The binder covers a largely helical surface of a globin from Rhodobacterales, where aspartates and lysines lie among methionines and aromatic side chains. It is a nanobody of 117 residues, and both chains are numbered sequentially, not by an antibody scheme.

Target sequence: MSITEHELRMVQACLDRLRDDFDTRSMYFYDALFTRAPHLKSMFRDDLAGQGMKFMSTLDTIVLKLDNEDALASRYKGLGDMHATIGVEAADFQPMEEALIDTMRDALGDDFTPELETAWRKAYAIVSENMIRRGGMTR

Starting nanobody: EVQLVESGGGLVQTGGSLRLSCTASGSSFSKRLFGWYRQVPGTQYELVAGILPAGIAFYEDSVKGRFTISRDNAKNTLYLQMNSLKPEDTGMYYCAGFEPGGSPKSWGQGTQVTVSS

Computed backbone of the complex, before any changes:
């Protein structure tokens, strides 16, 4: 499933709109994630102390070049290896996707249309598949 | 609606410590996300530390290892322990609570922290 140019622009515009609130949105993401997947709390605790408030800005940087996998290859490998080191498995990316969707729905309210949800799910699929493929995760 | 009152600010020397408190009333404190924000005059507010309902804490890079956020749900109180203070930490410190759905934050009036050389 590939993301269209229009869908990528929708995701980019969404991040533009939220940029002044990225640290707060990162907190919402992890709250939503740990509600959906409590087993991840202990795996992410040290990482959150180090990098947790940068989740949204990291995502923004990746989305800027999302249609060019090769431009992002070493970033995907680094992120994938980091998640494998803390014990995250490929299956854990499913609750992470849902937590991201929760975060965007909460932030945008009625502006979070079915079309924007589809675009975000496609963007996330590209990110997660690249992290899994290029990193050292099990399964 | 939650009302938030900050206290504990003051003048302190470089290397010193302060403990800020934020007392909340009229809300479901234990289920809310909270954060400490600061503003140096002429700048935007910056989230210094945040804490989830489950107690997991987040920190801005420049304060990691020096500041500790905590919450006491029985007292409806949020704390920020600030150690090894630097002049760059000078500013007005606010606690804020997050509403579900993300848009409006409840803010306190702020407490001034001044770190002298």
């Amino acid at each position: 499933m590939s993301i269209t140019e229009h869908e990528l622009r929708m995701v980019q515009a969404c991040l533009d709109r939220l940029r002044d609130d990225f640290d707060t949105r990162s907190m919402y993401f992890y709250d939503a994630l740990f509600t959906r997947a409590p087993h991840l709390k202990s795996m992410f605790r040290d990482d959150l102390a180090g990098q947790g408030m940068k989740f949204m800005s990291t995502l923004d940087t990746i989305v800027l070049k999302l249609d060019n996998e090769d431009a992002l290859a070493s970033r995907y490998k680094g992120l994938g290896d980091m998640h494998a080191t803390i014990g995250v498995e490929a299956a854990d990316f499913q609750p992470m996707e849902e937590a991201l969707i929760d975060t965007m729905r909460d932030a945008l309210g009625d502006d979070f249309t079915p079309e924007l949800e589809t675009a975000w799910r496609k963007a996330y699929a590209i990110v997660s598949e690249n992290m899994i493929r290029r990193g050292g995760m099990t399964r | 609606e939650v009302q938030l009152v900050e206290s504990g600010g003051g003048l302190v020397q470089t290397g010193g410590s302060l403990r800020l408190s934020c007392t909340a009333s009229g809300s479901s404190f234990s289920k809310r996300l909270f954060g400490w924000y600061r503003q140096v005059p002429g700048t935007q507010y910056e989230l210094v530390a945040g804490i989830l309902p489950a107690g997991i804490a987040f920190y801005e890079d420049s304060v990691k290892g020096r500041f500790t956020i905590s919450r006491d749900n029985a007292k409806n109180t949020l704390y920020l322990q600030m150690n090894s203070l630097k002049p760059e930490d000078t500013g007005m410190y606010y606690c804020a609570g997050f509403e579900p759905g993300g848009s409006p934050k409840s803010w306190g009036q702020g407490t001034q922290v001044t770190v002298s050389s």

At the outset, Leu33 in CDR1 rests on target Met27 and Asp31. In CDR2, Leu52, Ile56 and Phe58 cover a patch that includes target Met27, Tyr30, Phe34, Leu48 and Met53, while Lys105 in CDR3 pairs with target Asp21. All structures and binding changes here are computed, and none is confirmed by measurement. Each variant carries substitutions in the current lead, the best nanobody so far.

## Variant 1: Leu33Phe/Ala54Leu

Leu33Phe/Ala54Leu reduces predicted target engagement relative to the starting design, which remains the lead. Both side chains grow: Leu33 lies against target Met27 and Asp31, and Ala54 in CDR2 only grazes target Lys41. The variant cannot be placed reliably on the target, so neither substitution can be singled out.

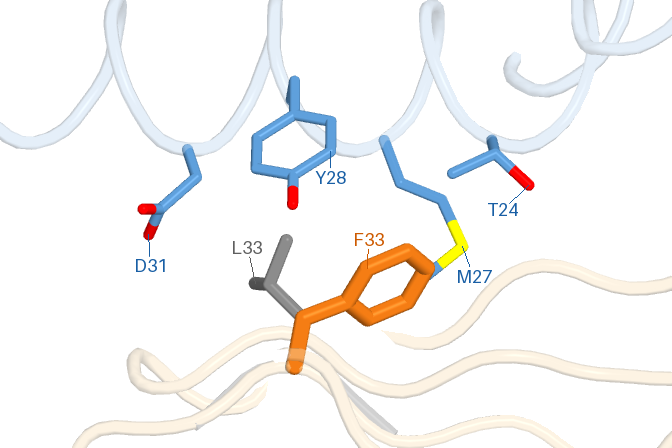
Leu33Phe laid onto the earlier pose, with the old side chain gray, the new one orange, and target Thr24, Met27, Tyr28 and Asp31 blue. Only one of the repeated predictions is pictured each time, with dashes for its possible hydrogen bonds; the text follows the consensus of the predictions, so the two can differ.

## Variant 2: Ala54Val/Ile56Gly

With Ala54Val/Ile56Gly, computed affinity declines, and the lead is unchanged. Glycine removes the side chain with which Ile56 touches target Phe34, Lys41 and Leu48, and it may loosen CDR2. That is a plausible cost, but no trustworthy pose emerges, and the valine could also contribute.

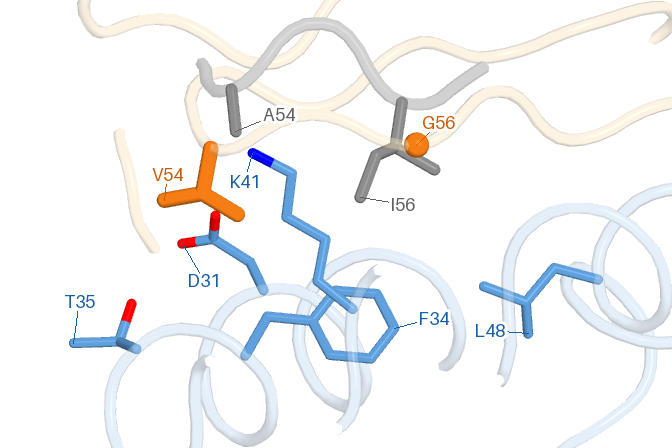
Ala54Val/Ile56Gly near target Asp31, Phe34, Thr35, Lys41 and Leu48.

## Variant 3: Leu33Phe/Pro104Arg

For Leu33Phe/Pro104Arg, the predicted outcome is a large gain of affinity, and both substitutions are carried forward. Phe33 keeps the leucine's contacts with target Met27 and Asp31 and also reaches Tyr28. Binder Pro100 settles on that same tyrosine, and Pro53 on target Asp31. In the framework, Tyr37 moves its hydrogen bond from target Thr24 to Asp23, and Lys64 lets go of target Gly50.

Position 104 in CDR3 makes no lasting contact before or after, so aromatic packing is the likelier explanation, though it is not isolated. Since variant 1 also contains Phe33, suspicion there shifts toward Leu54.

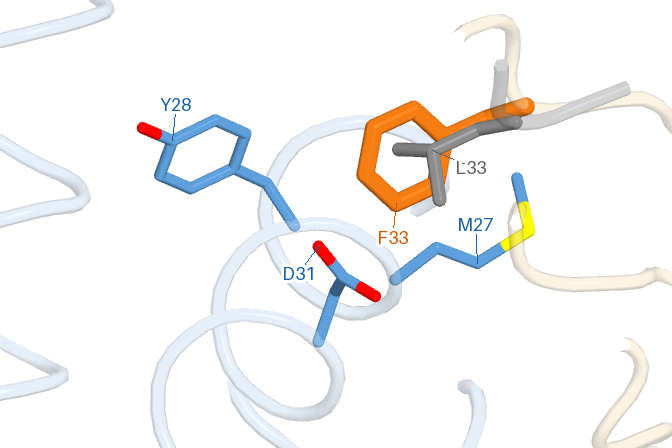
Leu33Phe with target Met27, Tyr28 and Asp31.

## Variant 4: Leu52Thr/Ala57Ile

In the modelled complex, Leu52Thr/Ala57Ile binds more favorably than the current lead and replaces it. Thr52 gives up target Tyr30 and Phe34, stays against Met27 and Asp31, and adds a hydrogen bond to Asp31. The backbone of binder Ala54 also bonds to that aspartate as Pro53 eases away, and binder Gly102 forms a backbone-to-backbone bond with target Asp106.

Position 57 merely trades a glancing contact with target Arg45 for one with Leu48. The benefit may therefore come from giving the aspartate polar partners.

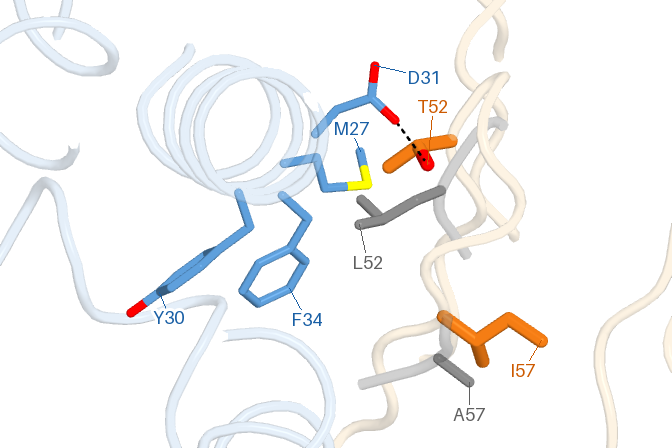
Leu52Thr/Ala57Ile with target Met27, Tyr30, Asp31 and Phe34.

## Variant 5: Pro53Arg/Lys105Tyr

Pro53Arg/Lys105Tyr sharply reduces predicted engagement and is set aside. Arg53 gains a salt bridge to target Asp31, which the proline hardly reaches. In the lead, Lys105 bridges to target Asp21 and Asp23 and hydrogen-bonds to Thr24, whereas tyrosine holds only Thr24. Binder Tyr37 also loses target Asp23, and Phe58 loses target Leu48. The cost could lie in a bulky neutral ring beside the aspartates, in the loss of proline's rigidity in CDR2, or in both.

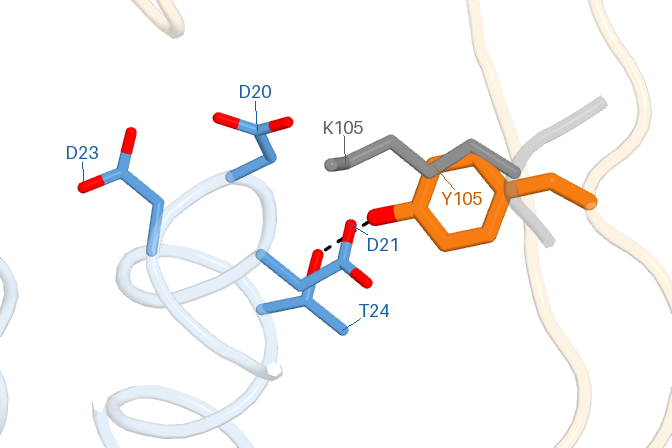
Lys105Tyr with target Asp20, Asp21, Asp23 and Thr24.

## Variant 6: Phe33Glu/Lys105Leu

With Phe33Glu/Lys105Leu, computed affinity falls far below that of the lead, which stands. The nanobody adopts a different pose. Glu33 leaves target Met27, Tyr28 and Asp31 for a salt bridge with Lys54 and a hydrogen bond with Ser57, while Leu105 loses the lysine's partners and just brushes target Asp47. Adding a negative charge and removing a positive one probably suits the original acidic surface poorly.

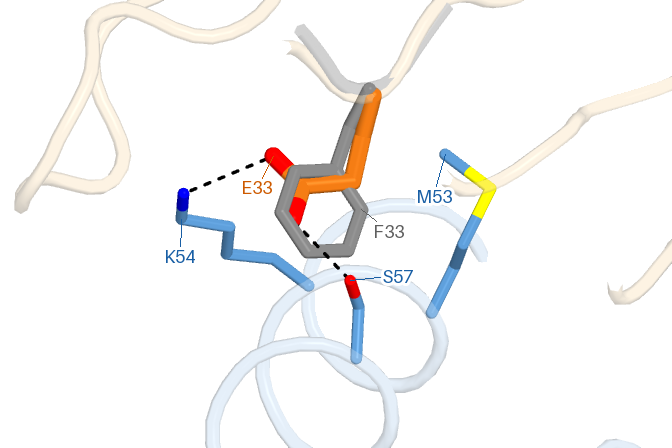
Phe33Glu with target Met53, Lys54 and Ser57, the old binder laid onto the new pose.

## Variant 7: Ala54His/Ser103Gly

The prediction for Ala54His/Ser103Gly is a gain of affinity, making this the current lead. His54 keeps the backbone hydrogen bond to target Asp31, adds another bond and packs against that residue. Unlike the leucine and valine tried here, histidine offers a polar side chain to the carboxylate. Gly103 lightly touches target Arg25 where serine has no stable contact, and its flexibility might also help CDR3.

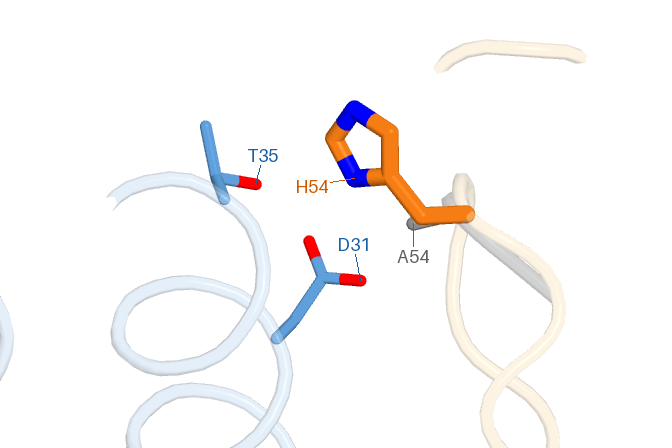
Ala54His with target Asp31 and Thr35.

## Variant 8: His54Asn/Phe58Val

As modelled, His54Asn/Phe58Val binds less favorably than the lead and is not kept. Asn54 preserves the histidine's contacts with target Asp31 and adds a hydrogen bond to Thr35. Phe58 spans target Met27, Tyr30, Leu48, Gly52 and Met53, but the shorter valine misses Tyr30 and Leu48. Underfilling this nonpolar patch is the more apparent cost.

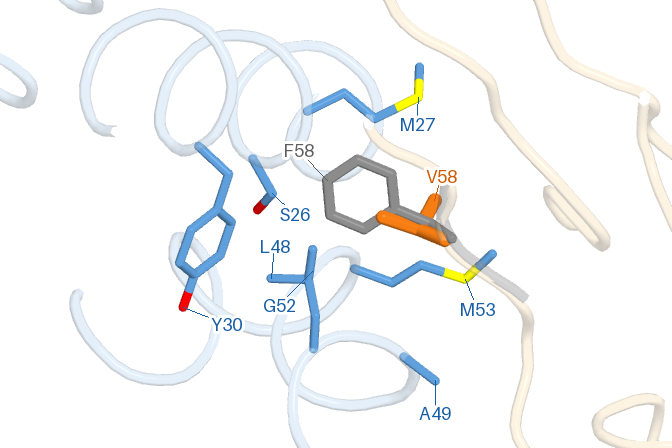
Phe58Val with target Met27, Tyr30, Leu48, Gly52 and Met53.

## Variant 9: Arg32Tyr/Ile56Leu

Arg32Tyr/Ile56Leu leaves predicted engagement comparable to that of the lead, which is retained. Neither residue at CDR1 position 32 holds a contact with the target. Leu56 stays on target Phe34 while exchanging Lys41 for Tyr30, and binder Phe98 picks up target Arg25. Position 56 seems to tolerate a similarly sized aliphatic side chain.

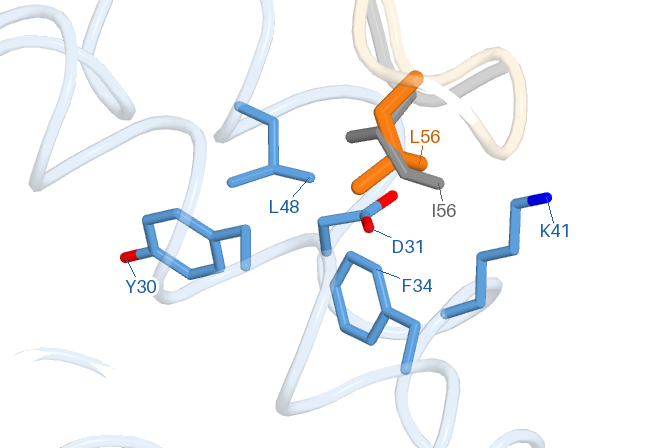
Ile56Leu with target Tyr30, Asp31, Phe34, Lys41 and Leu48.

## Variant 10: Phe58Thr/Gly101Leu

Phe58Thr/Gly101Leu brings a steep decline in computed affinity and is dropped. Of the patch under the phenylalanine, the small, polar Thr58 retains only target Met53. Leu101 keeps the glycine's backbone hydrogen bond to target Asp106. The contacts thus point to position 58, although replacing a glycine could also strain CDR3.

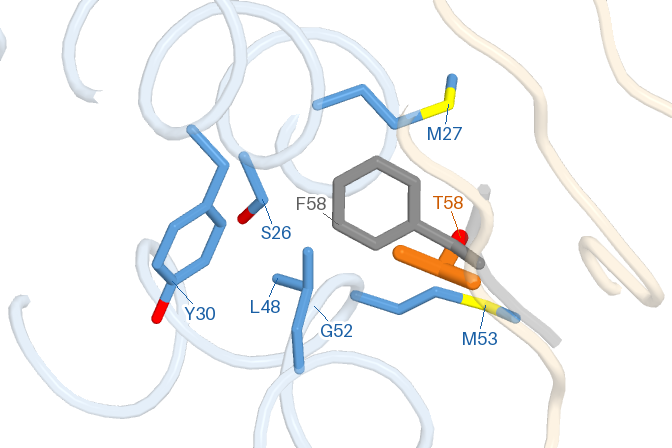
Phe58Thr with target Met27, Tyr30, Leu48, Gly52 and Met53.

## Variant 11: Phe33Tyr/Thr52Lys

For Phe33Tyr/Thr52Lys, the predicted outcome is a large loss of affinity, so the lead stays. Phe33 and Thr52 both sit against target Met27 and Asp31, with the threonine hydrogen-bonded to the aspartate. An added hydroxyl and a long lysine might crowd this shared space despite the attractive charge, but without a dependable pose that remains conjecture.

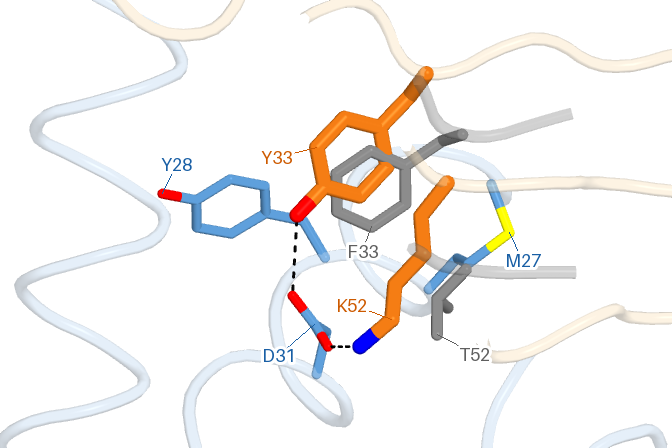
Phe33Tyr/Thr52Lys with target Met27, Tyr28 and Asp31.

## Variant 12: Gly50Leu/Phe58Tyr

Gly50Leu/Phe58Tyr is expected to bind far less favorably than the lead and is discarded. Binder Gly50 in CDR2 lies just within reach of target Met27, which Phe58 also touches. Leucine may find no room there, or the tyrosine hydroxyl may sit badly in the nonpolar patch. The variant's placement is too uncertain to decide.

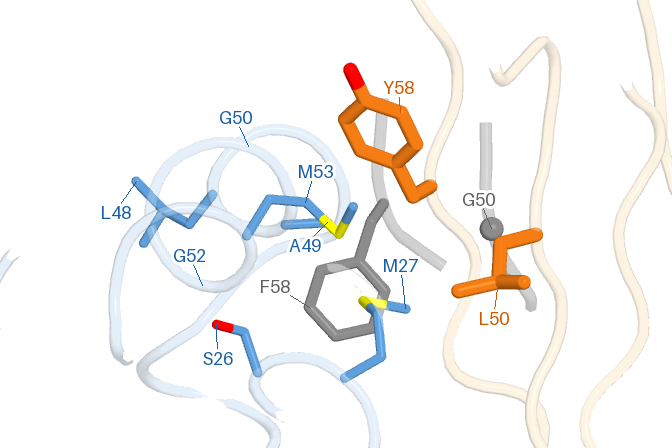
Gly50Leu/Phe58Tyr with target Ser26, Met27, Leu48, Gly52 and Met53.

## Variant 13: Ile51Phe/Phe58Leu

Ile51Phe/Phe58Leu lowers predicted engagement, leaving the lead in place. Position 51 in CDR2 only skims target Met27 with either side chain. Leu58 retains most of the phenylalanine's contacts but loses target Leu48. This suggests that the ring's reach matters as well as its hydrophobicity, though Phe51 could have effects within the nanobody.

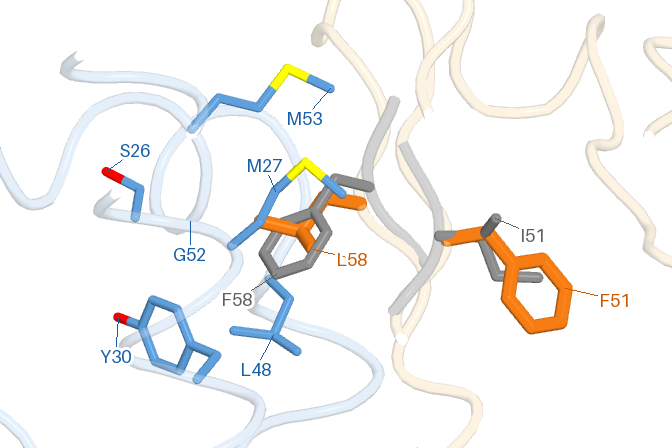
Ile51Phe/Phe58Leu with target Met27, Tyr30, Leu48, Gly52 and Met53.

## Variant 14: Ile56Trp/Gly103Asp

With Ile56Trp/Gly103Asp, computed affinity declines, and neither substitution is kept. Tryptophan touches target Phe34 and Lys41 as isoleucine does, so its bulk brings no new partner. Asp103 loses the glycine's faint contact with target Arg25, and the bond between binder Gly102 and target Asp106 disappears. The new carboxylate may be repelled by that aspartate or may reshape the loop.

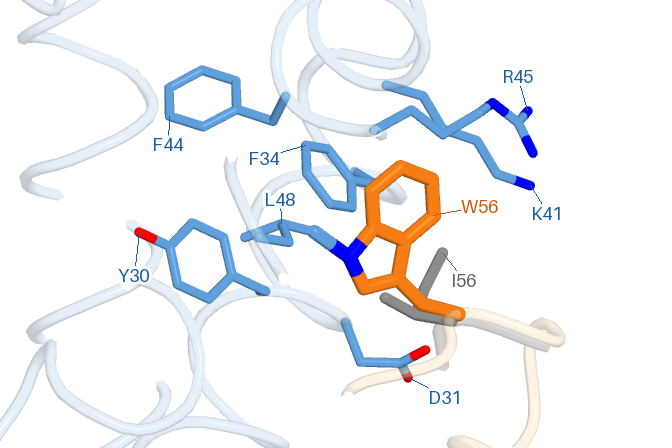
Ile56Trp with target Tyr30, Phe34, Lys41 and Leu48.

## Variant 15: Phe33Thr/Tyr59Ile

The prediction for Phe33Thr/Tyr59Ile is a loss of affinity, and the lead holds. Thr33 keeps target Met27 but not Tyr28 or Asp31, and binder Pro100 also comes off Tyr28. Framework Leu47 gains target Met27, while position 59 stays marginal, brushing target Ala49 and Gly50 in place of Ala49 and Met53. The result supports the idea that a ring at position 33 helps secure target Tyr28.

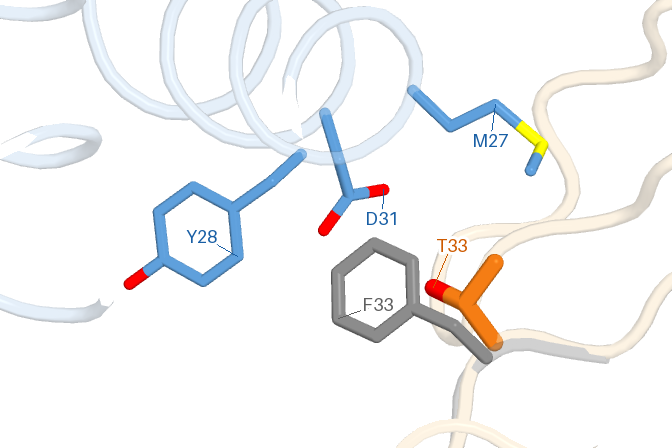
Phe33Thr with target Met27, Tyr28 and Asp31.

## Variant 16: His54Lys/Lys105His

In the modelled complex, His54Lys/Lys105His binds much less favorably than the lead and is not adopted. Lys54 forms a salt bridge with target Asp31 and a hydrogen bond with Thr35, but lacks the backbone bond to Asp31. His105 simply leans on target Asp21, without the lysine's salt bridges or hydrogen bond. Binder Tyr37 and Gly102 lose their bonds to target Asp23 and Asp106, though Phe98 gains target Arg25. The scattered losses appear to outweigh the new charge pair.

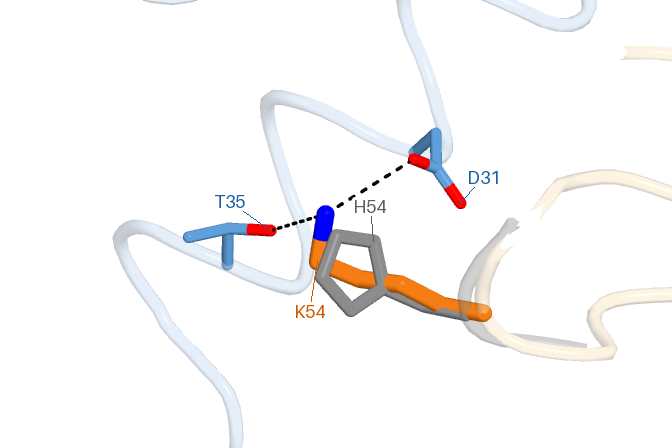
His54Lys with target Asp31 and Thr35.

## Variant 17: Phe34Trp/Lys105Asn

Phe34Trp/Lys105Asn gives about the same predicted engagement as the lead, which is kept. Binder position 34 in CDR1 scarcely meets target Met27 either way. Asn105 loses the salt bridges and only grazes target Thr24, and binder Tyr37 loses its bond to target Asp23. New packing of binder Leu47 on target Met27 and Phe98 on target Arg25 may compensate. Alternatively, the salt bridges may be worth less than they look, so their loss alone cannot be assumed to explain variants 5, 6 and 16.

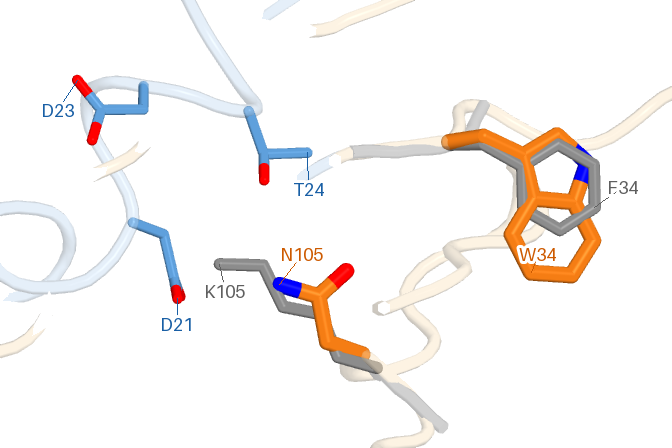
Phe34Trp/Lys105Asn with target Asp21, Asp23 and Thr24.

## Variant 18: Phe58Ile/Phe98Gln

With Phe58Ile/Phe98Gln, computed affinity drops greatly, and the lead is unchanged. Like valine, Ile58 misses target Tyr30 and Leu48. Gln98 in CDR3 stays on target Thr24 and adds a hydrogen bond, yet binder Pro100 loses target Tyr28 and Gly102 loses its bond to target Asp106. Both loops probably contribute to the decline.

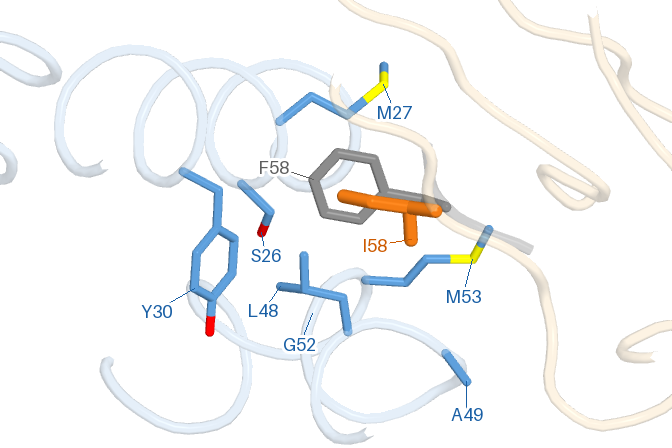
Phe58Ile with target Met27, Tyr30, Leu48, Gly52 and Met53.

## What the predictions favor

The best design is variant 7, predicted to bind far better than the start, with a confidently modelled interface. It carries Leu33Phe/Leu52Thr/Ala54His/Ala57Ile/Ser103Gly/Pro104Arg.

Final nanobody: EVQLVESGGGLVQTGGSLRLSCTASGSSFSKRFFGWYRQVPGTQYELVAGITPHGIIFYEDSVKGRFTISRDNAKNTLYLQMNSLKPEDTGMYYCAGFEPGGGRKSWGQGTQVTVSS

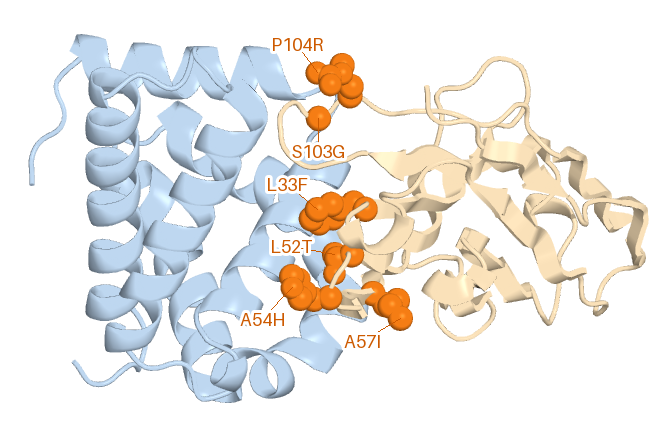
The whole final complex, with the target pale blue, the binder pale orange, and side chains that differ from the start as orange spheres.

Because the substitutions come in pairs, preferences at single positions are inferences. The predictions favor phenylalanine at binder position 33, against target Met27 and Tyr28, and at 58, across the patch that includes target Tyr30, Leu48 and Met53. Every variant that replaces Phe58 fares worse. They also favor hydrogen-bonding side chains around target Asp31, supplied by binder Thr52 and His54, and a medium aliphatic residue at 56 against target Phe34. In CDR3, a glycine-rich stretch presents its backbone to target Asp106, and Lys105 suits target Asp21 and Asp23, although asparagine is tolerated alongside binder Trp34.

The predictions argue against smaller or more polar side chains at binder positions 33 and 58, branched nonpolar ones at 54, added bulk at 50 and 56, and negative charge at 33 or 103. Variants that put arginine or lysine at 52 to 54 also fare poorly, so the favored way to meet target Asp31 is with hydrogen bonds, flanked by well-fitted aromatic rings.